Edits to a nanobody directed at an HPF/RaiA family protein

Target, an HPF/RaiA family ribosome-associated protein from Bacteroidota: MKIQFNTDKTIIGDERHEDFFTSQIATELDRFQSHISRIEAHLSDENGKKKGIGDMRCLLEARIEGKQPIAVSFQANTMEQAVSGALEKLKASLNTIIGHMQNH

Starting nanobody, numbered sequentially along the chain: QVQLQESGGGLVQAGGSLRLSCTTSGLTMNTYIMSWFRQAPGEEREFVGAIFGGRGTTDYADSVKGRFTISRDNAKNTFYLQMNSLKTEDTAVYYCAATSLLDYEDPDAYAYWGQGTQVTVSS

Structure prediction before any mutation:
């Protein structure tokens, strides 16, 4: 499973943030990794403000073998909350799709 | 249950080296910011350094940059603080800690702490 993490131009990029969030995504989606070829993550500031703001959005797109991609987003006050919320939404969608495949 | 346990503290002469270990259980280190703090008598806990994610990126307090190095061994559930060129000012109780918050220099951001290990640097 390949993970690409991006920020928009209004967020200060930091390799420590990328390292932290990429590892969180990889660990939380590990049980789905045999079905996922790629995760694209995008973190953006909805108000165009820099760090310390309350309007962060995380968009996650999962490329699933044999299926259409899944995309979810979540908006929160902090980067951590935006990523965590998007991951919860993505896991819920993956549980539904993978659960249907496993019940065949 | 999350548990953190430091080891490797002791008495060392100034200019010497010491390696601390933090053994973890009940957490996946790669999903936390794993950090070292220290506290001298009568002072607040001070950030020493942290290690992030699976790539092992790090950050250090200015007072220890170039002398201290953090590393990790996921197979042993352990991360380390290598302390070189020790000074008497490095004398403190050293704590390991873990957080999932990006405010990692603030001790109030940490939910999980070890019990501490004493490091004493003699002149």
């Amino acid at each position: 499973m390949k993970i690409q993490f991006n920020t928009d131009k209004t967020i200060i990029g930091d390799e420590r943030h990328e390292d932290f969030f990429t590892s969180q995504i990889a660990t939380e989606l590990d049980r789905f990794q045999s079905h996922i070829s790629r995760i694209e993550a995008h973190l953006s500031d909805e108000n165009g403000k820099k760090k310390g703001i309350g309007d962060m959005r995380c968009l996650l797109e999962a490329r699933i073998e044999g299926k259409q991609p899944i995309a979810v987003s979540f908006q929160a006050n902090t980067m951590e909350q935006a990523v965590s919320g998007a991951l919860e939404k993505l896991k819920a969608s993956l549980n539904t799709i993978i659960g249907h495949m496993q019940n065949h | 249950q999350v548990q953190l346990q430091e080891s490797g503290g002791g008495l060392v002469q100034a200019g010497g080296s010491l390696r601390l270990s933090c053994t973890t259980s009940g957490l996946t280190m790669n999903t936390y910011i794993m950090s070292w703090f220290r506290q001298a008598p009568g002072e607040e806990r001070e950030f020493v350094g942290a290690i992030f994610g699976g790539r092992g990126t790090t950050d250090y307090a200015d007072s220890v940059k170039g002398r201290f190095t953090i590393s990790r061994d996921n197979a042993k559930n352990t991360f380390y603080l290598q302390m070189n060129s020790l000074k008497t000012e490095d004398t403190a109780v050293y704590y390991c800690a873990a957080t999932s918050l990006l405010d990692y220099e603030d001790p109030d951001a940490y939910a999980y702490w070890g019990q501490g290990t004493q490091v004493t640097v003699s002149s």

All structures and outcomes below were predicted by computer, and none was measured in an experiment.

1. With T to D at position 31, in CDR1, predicted affinity fell sharply relative to the starting nanobody. The threonine had rested against target T27, whereas the aspartate candidate could not be placed on the target with confidence. A carboxylate may have been unwelcome on a helical surface that also carries target E28. The starting sequence remained the working design.

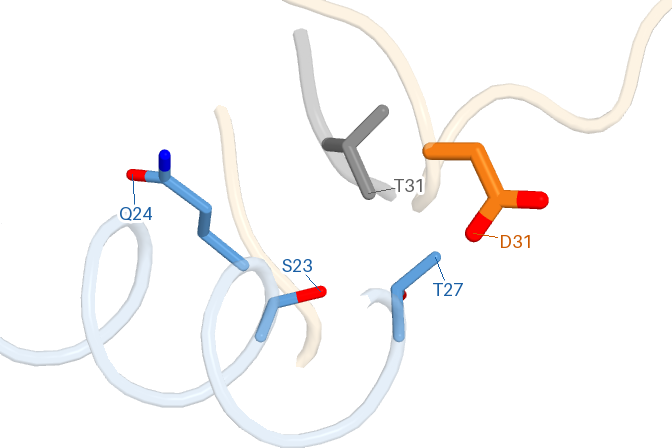
The T to D edit at binder position 31 beside target S23, Q24 and T27, with the old side chain gray, the new one orange and target residues blue, as in all close-ups. These views use one predicted model apiece and draw its polar contacts as dashes; some don't hold up in repeat predictions, and the text doesn't count them.

2. F to L at position 52, in CDR2, made the modelled interaction weaker. Both side chains lay against target R16, and the candidate even gained a backbone hydrogen bond between binder N30 and target S23. An aromatic face probably suited the flat, charged end of the arginine better than a smaller aliphatic group did. Phenylalanine was retained.

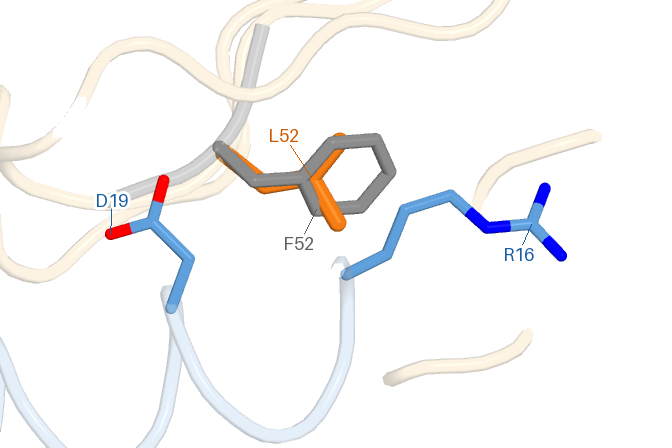
The F to L edit at binder position 52, with target R16 and D19.

3. The candidate with T to L at position 31 was predicted to bind better. Where threonine had reached only target T27, leucine also covered Q24 and E28. Backbone hydrogen bonds formed from binder N30 to target S23 and from binder G53 to target D19, while that from binder G54 to target S23 disappeared. A longer nonpolar side chain plausibly fitted the hydrocarbon portions of these polar residues without introducing the charge that aspartate had. This became the working design.

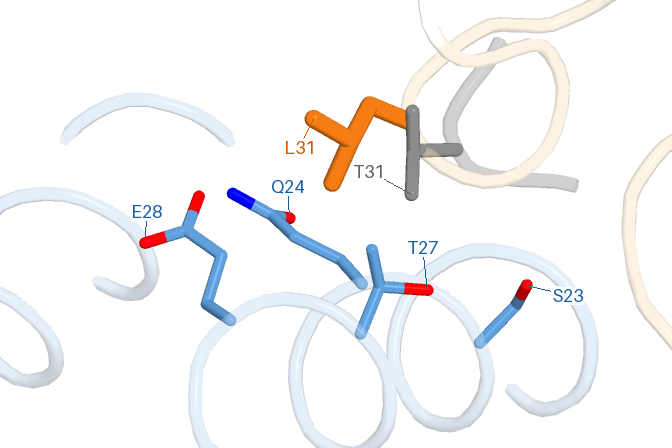
The T to L edit at binder position 31, with target S23, Q24, T27 and E28.

4. After T to K at position 57, in CDR2, the modelled interface deteriorated severely. Threonine had nestled against target E15, R16 and D19, hydrogen bonding to D19 through both backbone and side chain. With lysine, no reliable complex was predicted. Although a positive charge might seem suited to the nearby acids, the site apparently depended on a compact hydroxyl-bearing residue. The edit was discarded.

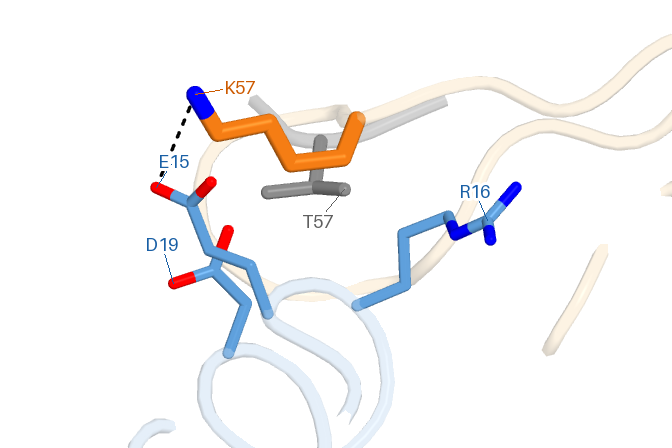
The T to K edit at binder position 57, with target E15, R16 and D19.

5. G to N at position 53, also in CDR2, gave a candidate that greatly underperformed in silico. The backbone hydrogen bond from glycine to target D19 gave way to an uncertain binding arrangement. The loop may have had no room for a side chain here, or may have needed glycine's conformational freedom. Glycine stayed.

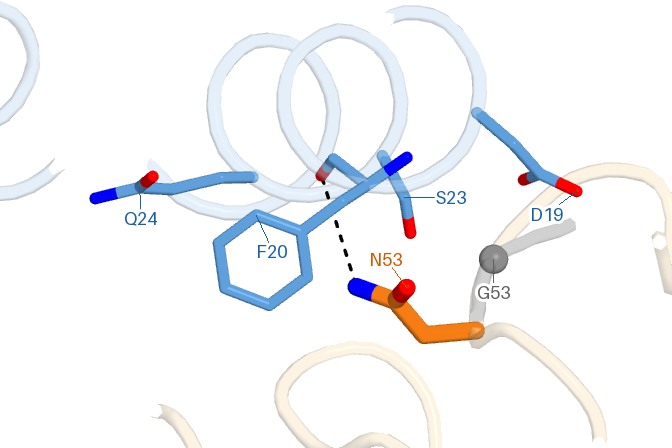
The G to N edit at binder position 53, with target D19, F20, S23 and Q24.

6. Predicted affinity dropped steeply with L to P at position 101, in CDR3. Leucine had only grazed target E80, yet the proline candidate had no dependable placement. Proline restricts the backbone and lacks an amide hydrogen, so it may have distorted the loop presenting binder L102, which contacted a broad patch of the target. The edit was not kept.

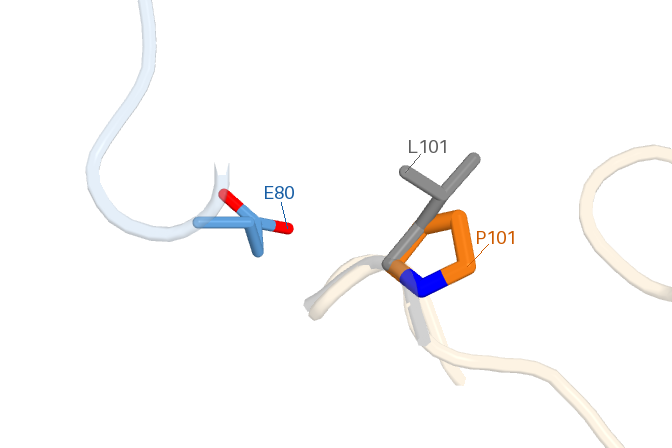
The L to P edit at binder position 101, with target E80.

7. With L to R at position 101, predicted affinity rose. Arginine, like leucine, made only marginal contact with target E80, so the contacts did not explain the gain. Longer-range attraction to that acid was possible, but no salt bridge was seen. R101 joined L31 in the working design.

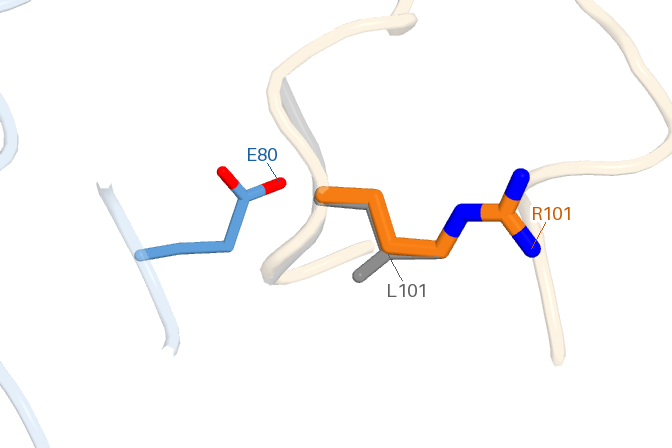
The L to R edit at binder position 101, with target E80.

8. The candidate with S to L at position 100, in CDR3, was predicted to bind much worse. Serine had lightly brushed target F20 and E80, and leucine pressed more fully against F20. However, the backbone hydrogen bonds from binder N30 to target S23 and binder G53 to target D19 were lost, as was the packing of binder R55 against target E18. Binder G54 regained its bond to target S23. The extra bulk seemed to shift the other loops, outweighing the new hydrophobic contact, and serine was retained.

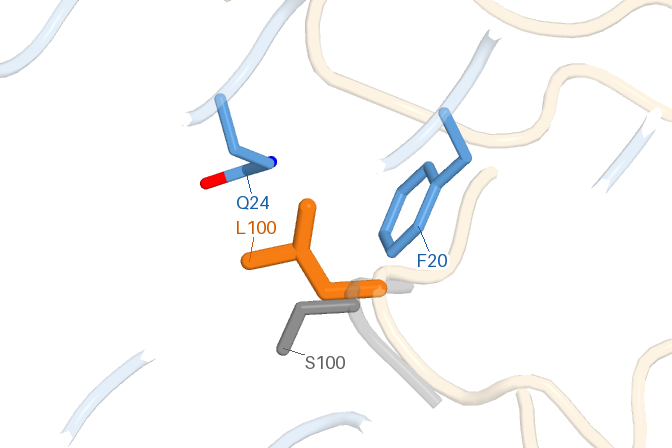
The S to L edit at binder position 100, with target F20 and Q24.

9. F to R at position 52 made the modelled interaction far weaker. Phenylalanine had lain against target R16, and with arginine in its place the prediction settled on no trustworthy complex. Removing the ring was probably costly, as it had been with leucine, and a positive charge facing R16 would have added repulsion. The working design was unchanged.

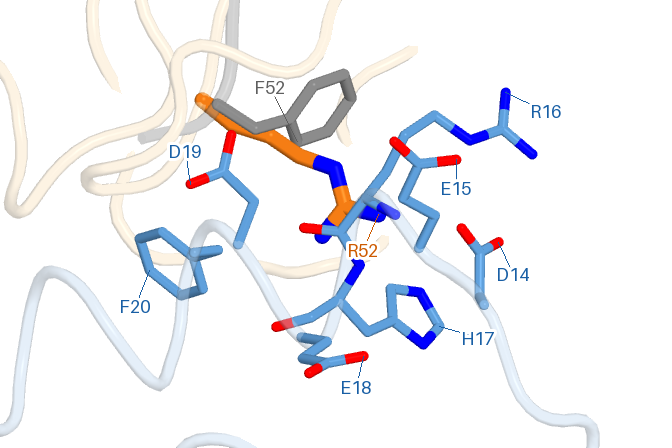
The F to R edit at binder position 52, with the candidate laid onto the earlier design's pose and target residues D14 through F20 drawn.

10. With G to Y at position 54, in CDR2, predicted affinity fell substantially. Tyrosine kept glycine's backbone hydrogen bond to target D19, added packing and a backbone bond at S23, and hydrogen bonded to T27. Meanwhile, binder N30 and G53 lost their backbone bonds to target S23 and D19, respectively, and binder R55 no longer lay against target E18. The ring apparently made its own contacts at the expense of its neighbors. The edit was dropped.

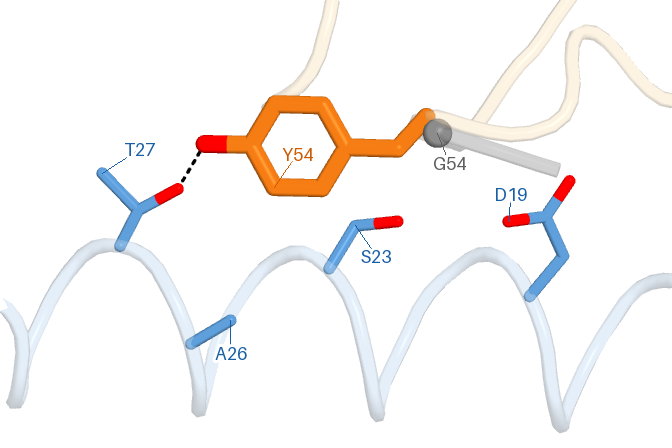
The G to Y edit at binder position 54, with target D19, S23, A26 and T27.

11. T to D at position 57 caused a large deterioration in the modelled interface. Of threonine's contacts with target E15, R16 and D19, aspartate kept only that with R16, and its charge sat close to the like charge of D19. Binder G53 and G54 both lost their backbone bonds to D19. New contacts, including a salt bridge from binder R55 to target E15, did not compensate. Together with the lysine result, this suggested a need for threonine's small, neutral hydrogen-bonding side chain, which was retained.

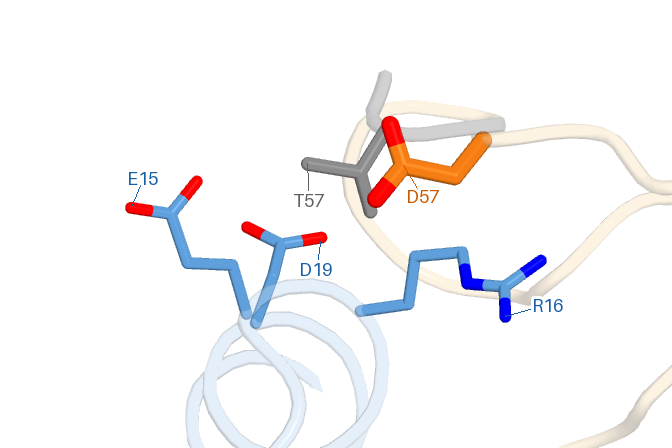
The T to D edit at binder position 57, with target E15, R16 and D19.

12. The candidate with G to A at position 54 underperformed in silico. Alanine preserved the backbone bond to target D19 and touched S23, while binder F52 gained contact with target F20. However, binder G53 lost its bond to target D19, and binder R55 lost both its packing and its salt bridge with target E18. Even a methyl group appeared to disturb the loop, although at a lower cost than tyrosine. Glycine was kept.

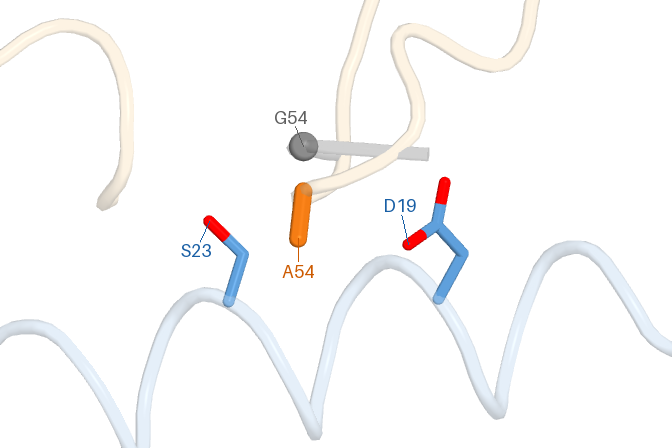
The G to A edit at binder position 54, with target D19 and S23.

13. With Y to W at position 104, in CDR3, the modelled interface improved. Tyrosine had hydrogen bonded to target R16, whereas tryptophan lay against both R16 and H17. The broader indole ring probably offered these planar side chains a packing surface worth more than the lost hydrogen bond. W104 was carried forward in the working design with L31 and R101.

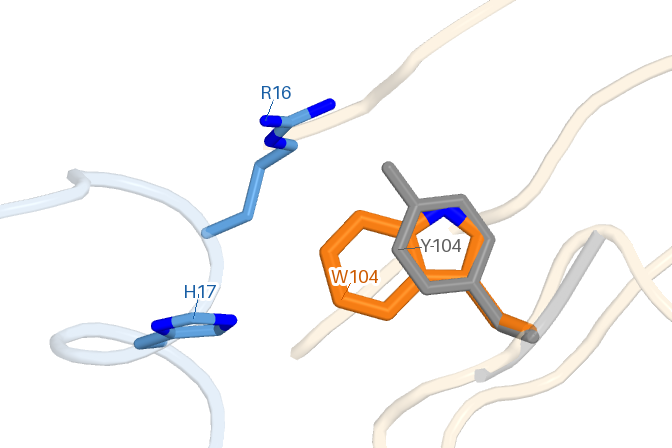
The Y to W edit at binder position 104, with target R16 and H17.

14. Y to I at position 32, in CDR1, lowered predicted affinity considerably. Neither side chain did more than skim target F20, so direct contact did not account for the result. Binder L31 lost target E28 and touched S23 instead, and the backbone bonds from binder N30 to target S23 and binder G53 to target D19 disappeared. Tyrosine may have supported the arrangement of the loops, and it stayed.

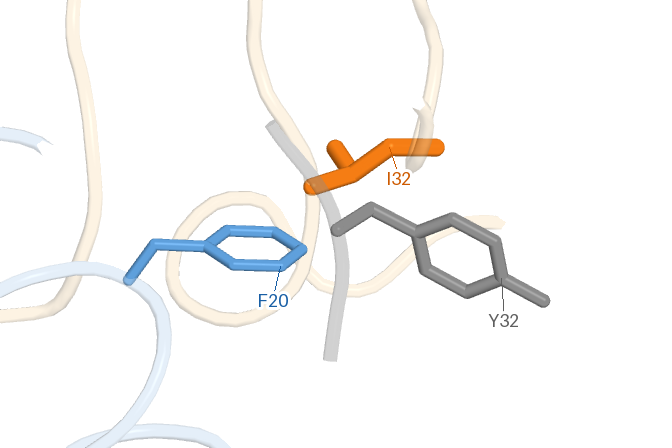
The Y to I edit at binder position 32, with target F20.

15. After L to Y at position 102, in CDR3, the modelled interaction became much weaker. Leucine had fitted among target H17, F20, F21, M79 and E80, with a backbone hydrogen bond to E80. Tyrosine retained only the H17 contact, and binder N30, L31 and G53 also lost interactions. This largely hydrophobic patch seemed to suit a branched aliphatic group better than a longer, rigid ring with a polar tip. The edit was discarded.

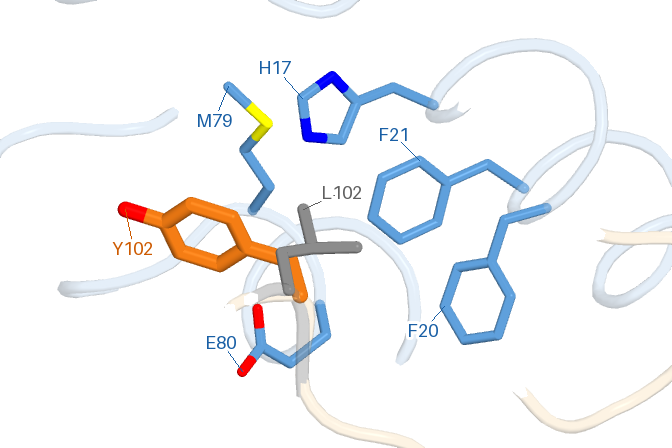
The L to Y edit at binder position 102, with target H17, F20, F21, M79 and E80.

16. The candidate with F to G at position 52 was predicted to bind far worse. The side chain that had met target R16 was gone, and no convincing bound arrangement emerged. As with leucine and arginine, the result pointed to the value of the aromatic ring, although another glycine may also have loosened this glycine-rich loop. Phenylalanine remained.

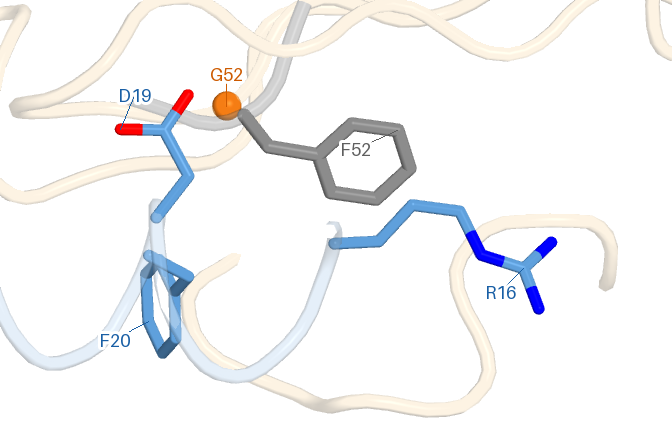
The F to G edit at binder position 52, with the candidate laid onto the earlier design's pose and target R16, D19 and F20 drawn.

17. Predicted affinity fell with N to R at position 30, in CDR1. Asparagine had made a backbone hydrogen bond to target S23, whereas arginine only glanced off S23 and T27. Binder L31 lost contact with target E28, and target D19 lost its backbone bond to binder G53 and its salt bridge with binder R55. The longer side chain may have unsettled the fit of both loops. The edit was not adopted.

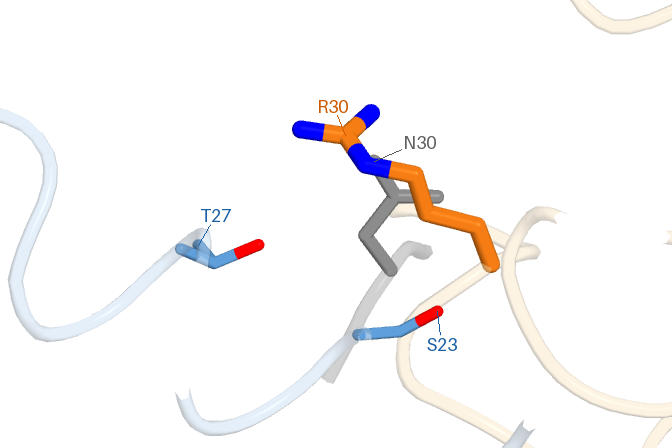
The N to R edit at binder position 30, with target S23 and T27.

The best design overall was candidate 13, which combined T to L at position 31, L to R at position 101 and Y to W at position 104. It had a confidently modelled interface and was predicted to bind far better than the starting nanobody.

Final sequence: QVQLQESGGGLVQAGGSLRLSCTTSGLTMNLYIMSWFRQAPGEEREFVGAIFGGRGTTDYADSVKGRFTISRDNAKNTFYLQMNSLKTEDTAVYYCAATSRLDWEDPDAYAYWGQGTQVTVSS

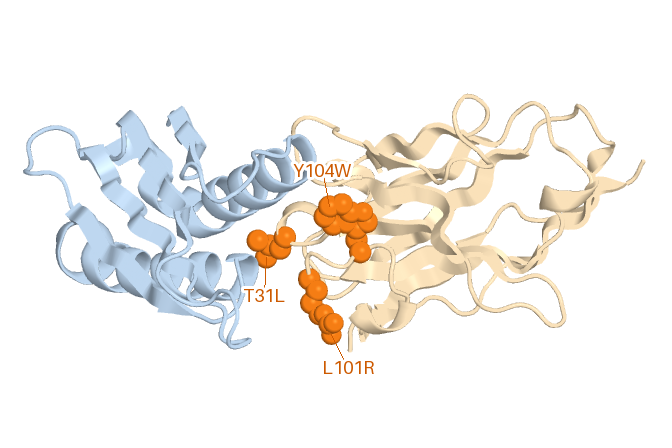
The whole final complex, with the target pale blue, the binder pale orange and the side chains that differ from the start shown as orange spheres.

Against this helical site, the predictions favored a CDR2 that gathered backbone hydrogen bonds around target D19 from binder residues 53 through 57. Glycine was preferred at positions 53 and 54 and threonine at 57, while binder R55 formed salt bridges with target E18 and D19. Around target R16, they favored aromatic surfaces from binder F52 and W104, alongside a salt bridge from binder D59. Leucine suited both position 102, in the patch around target F20, F21 and M79, and position 31, across target Q24, T27 and E28. Binder I33 also contacted target F20, but it was never varied, nor were R55 and D59.

At the margins, the predictions favored asparagine at binder position 30, tyrosine at 32, a small serine at 100 and arginine at 101. They disfavored aspartate at 31, either charge at 57, loss of the ring at 52, proline at 101 and added bulk at 53, 54, 100 or 102. New local contacts generally did not pay when they came at the cost of the hydrogen bonds around target D19.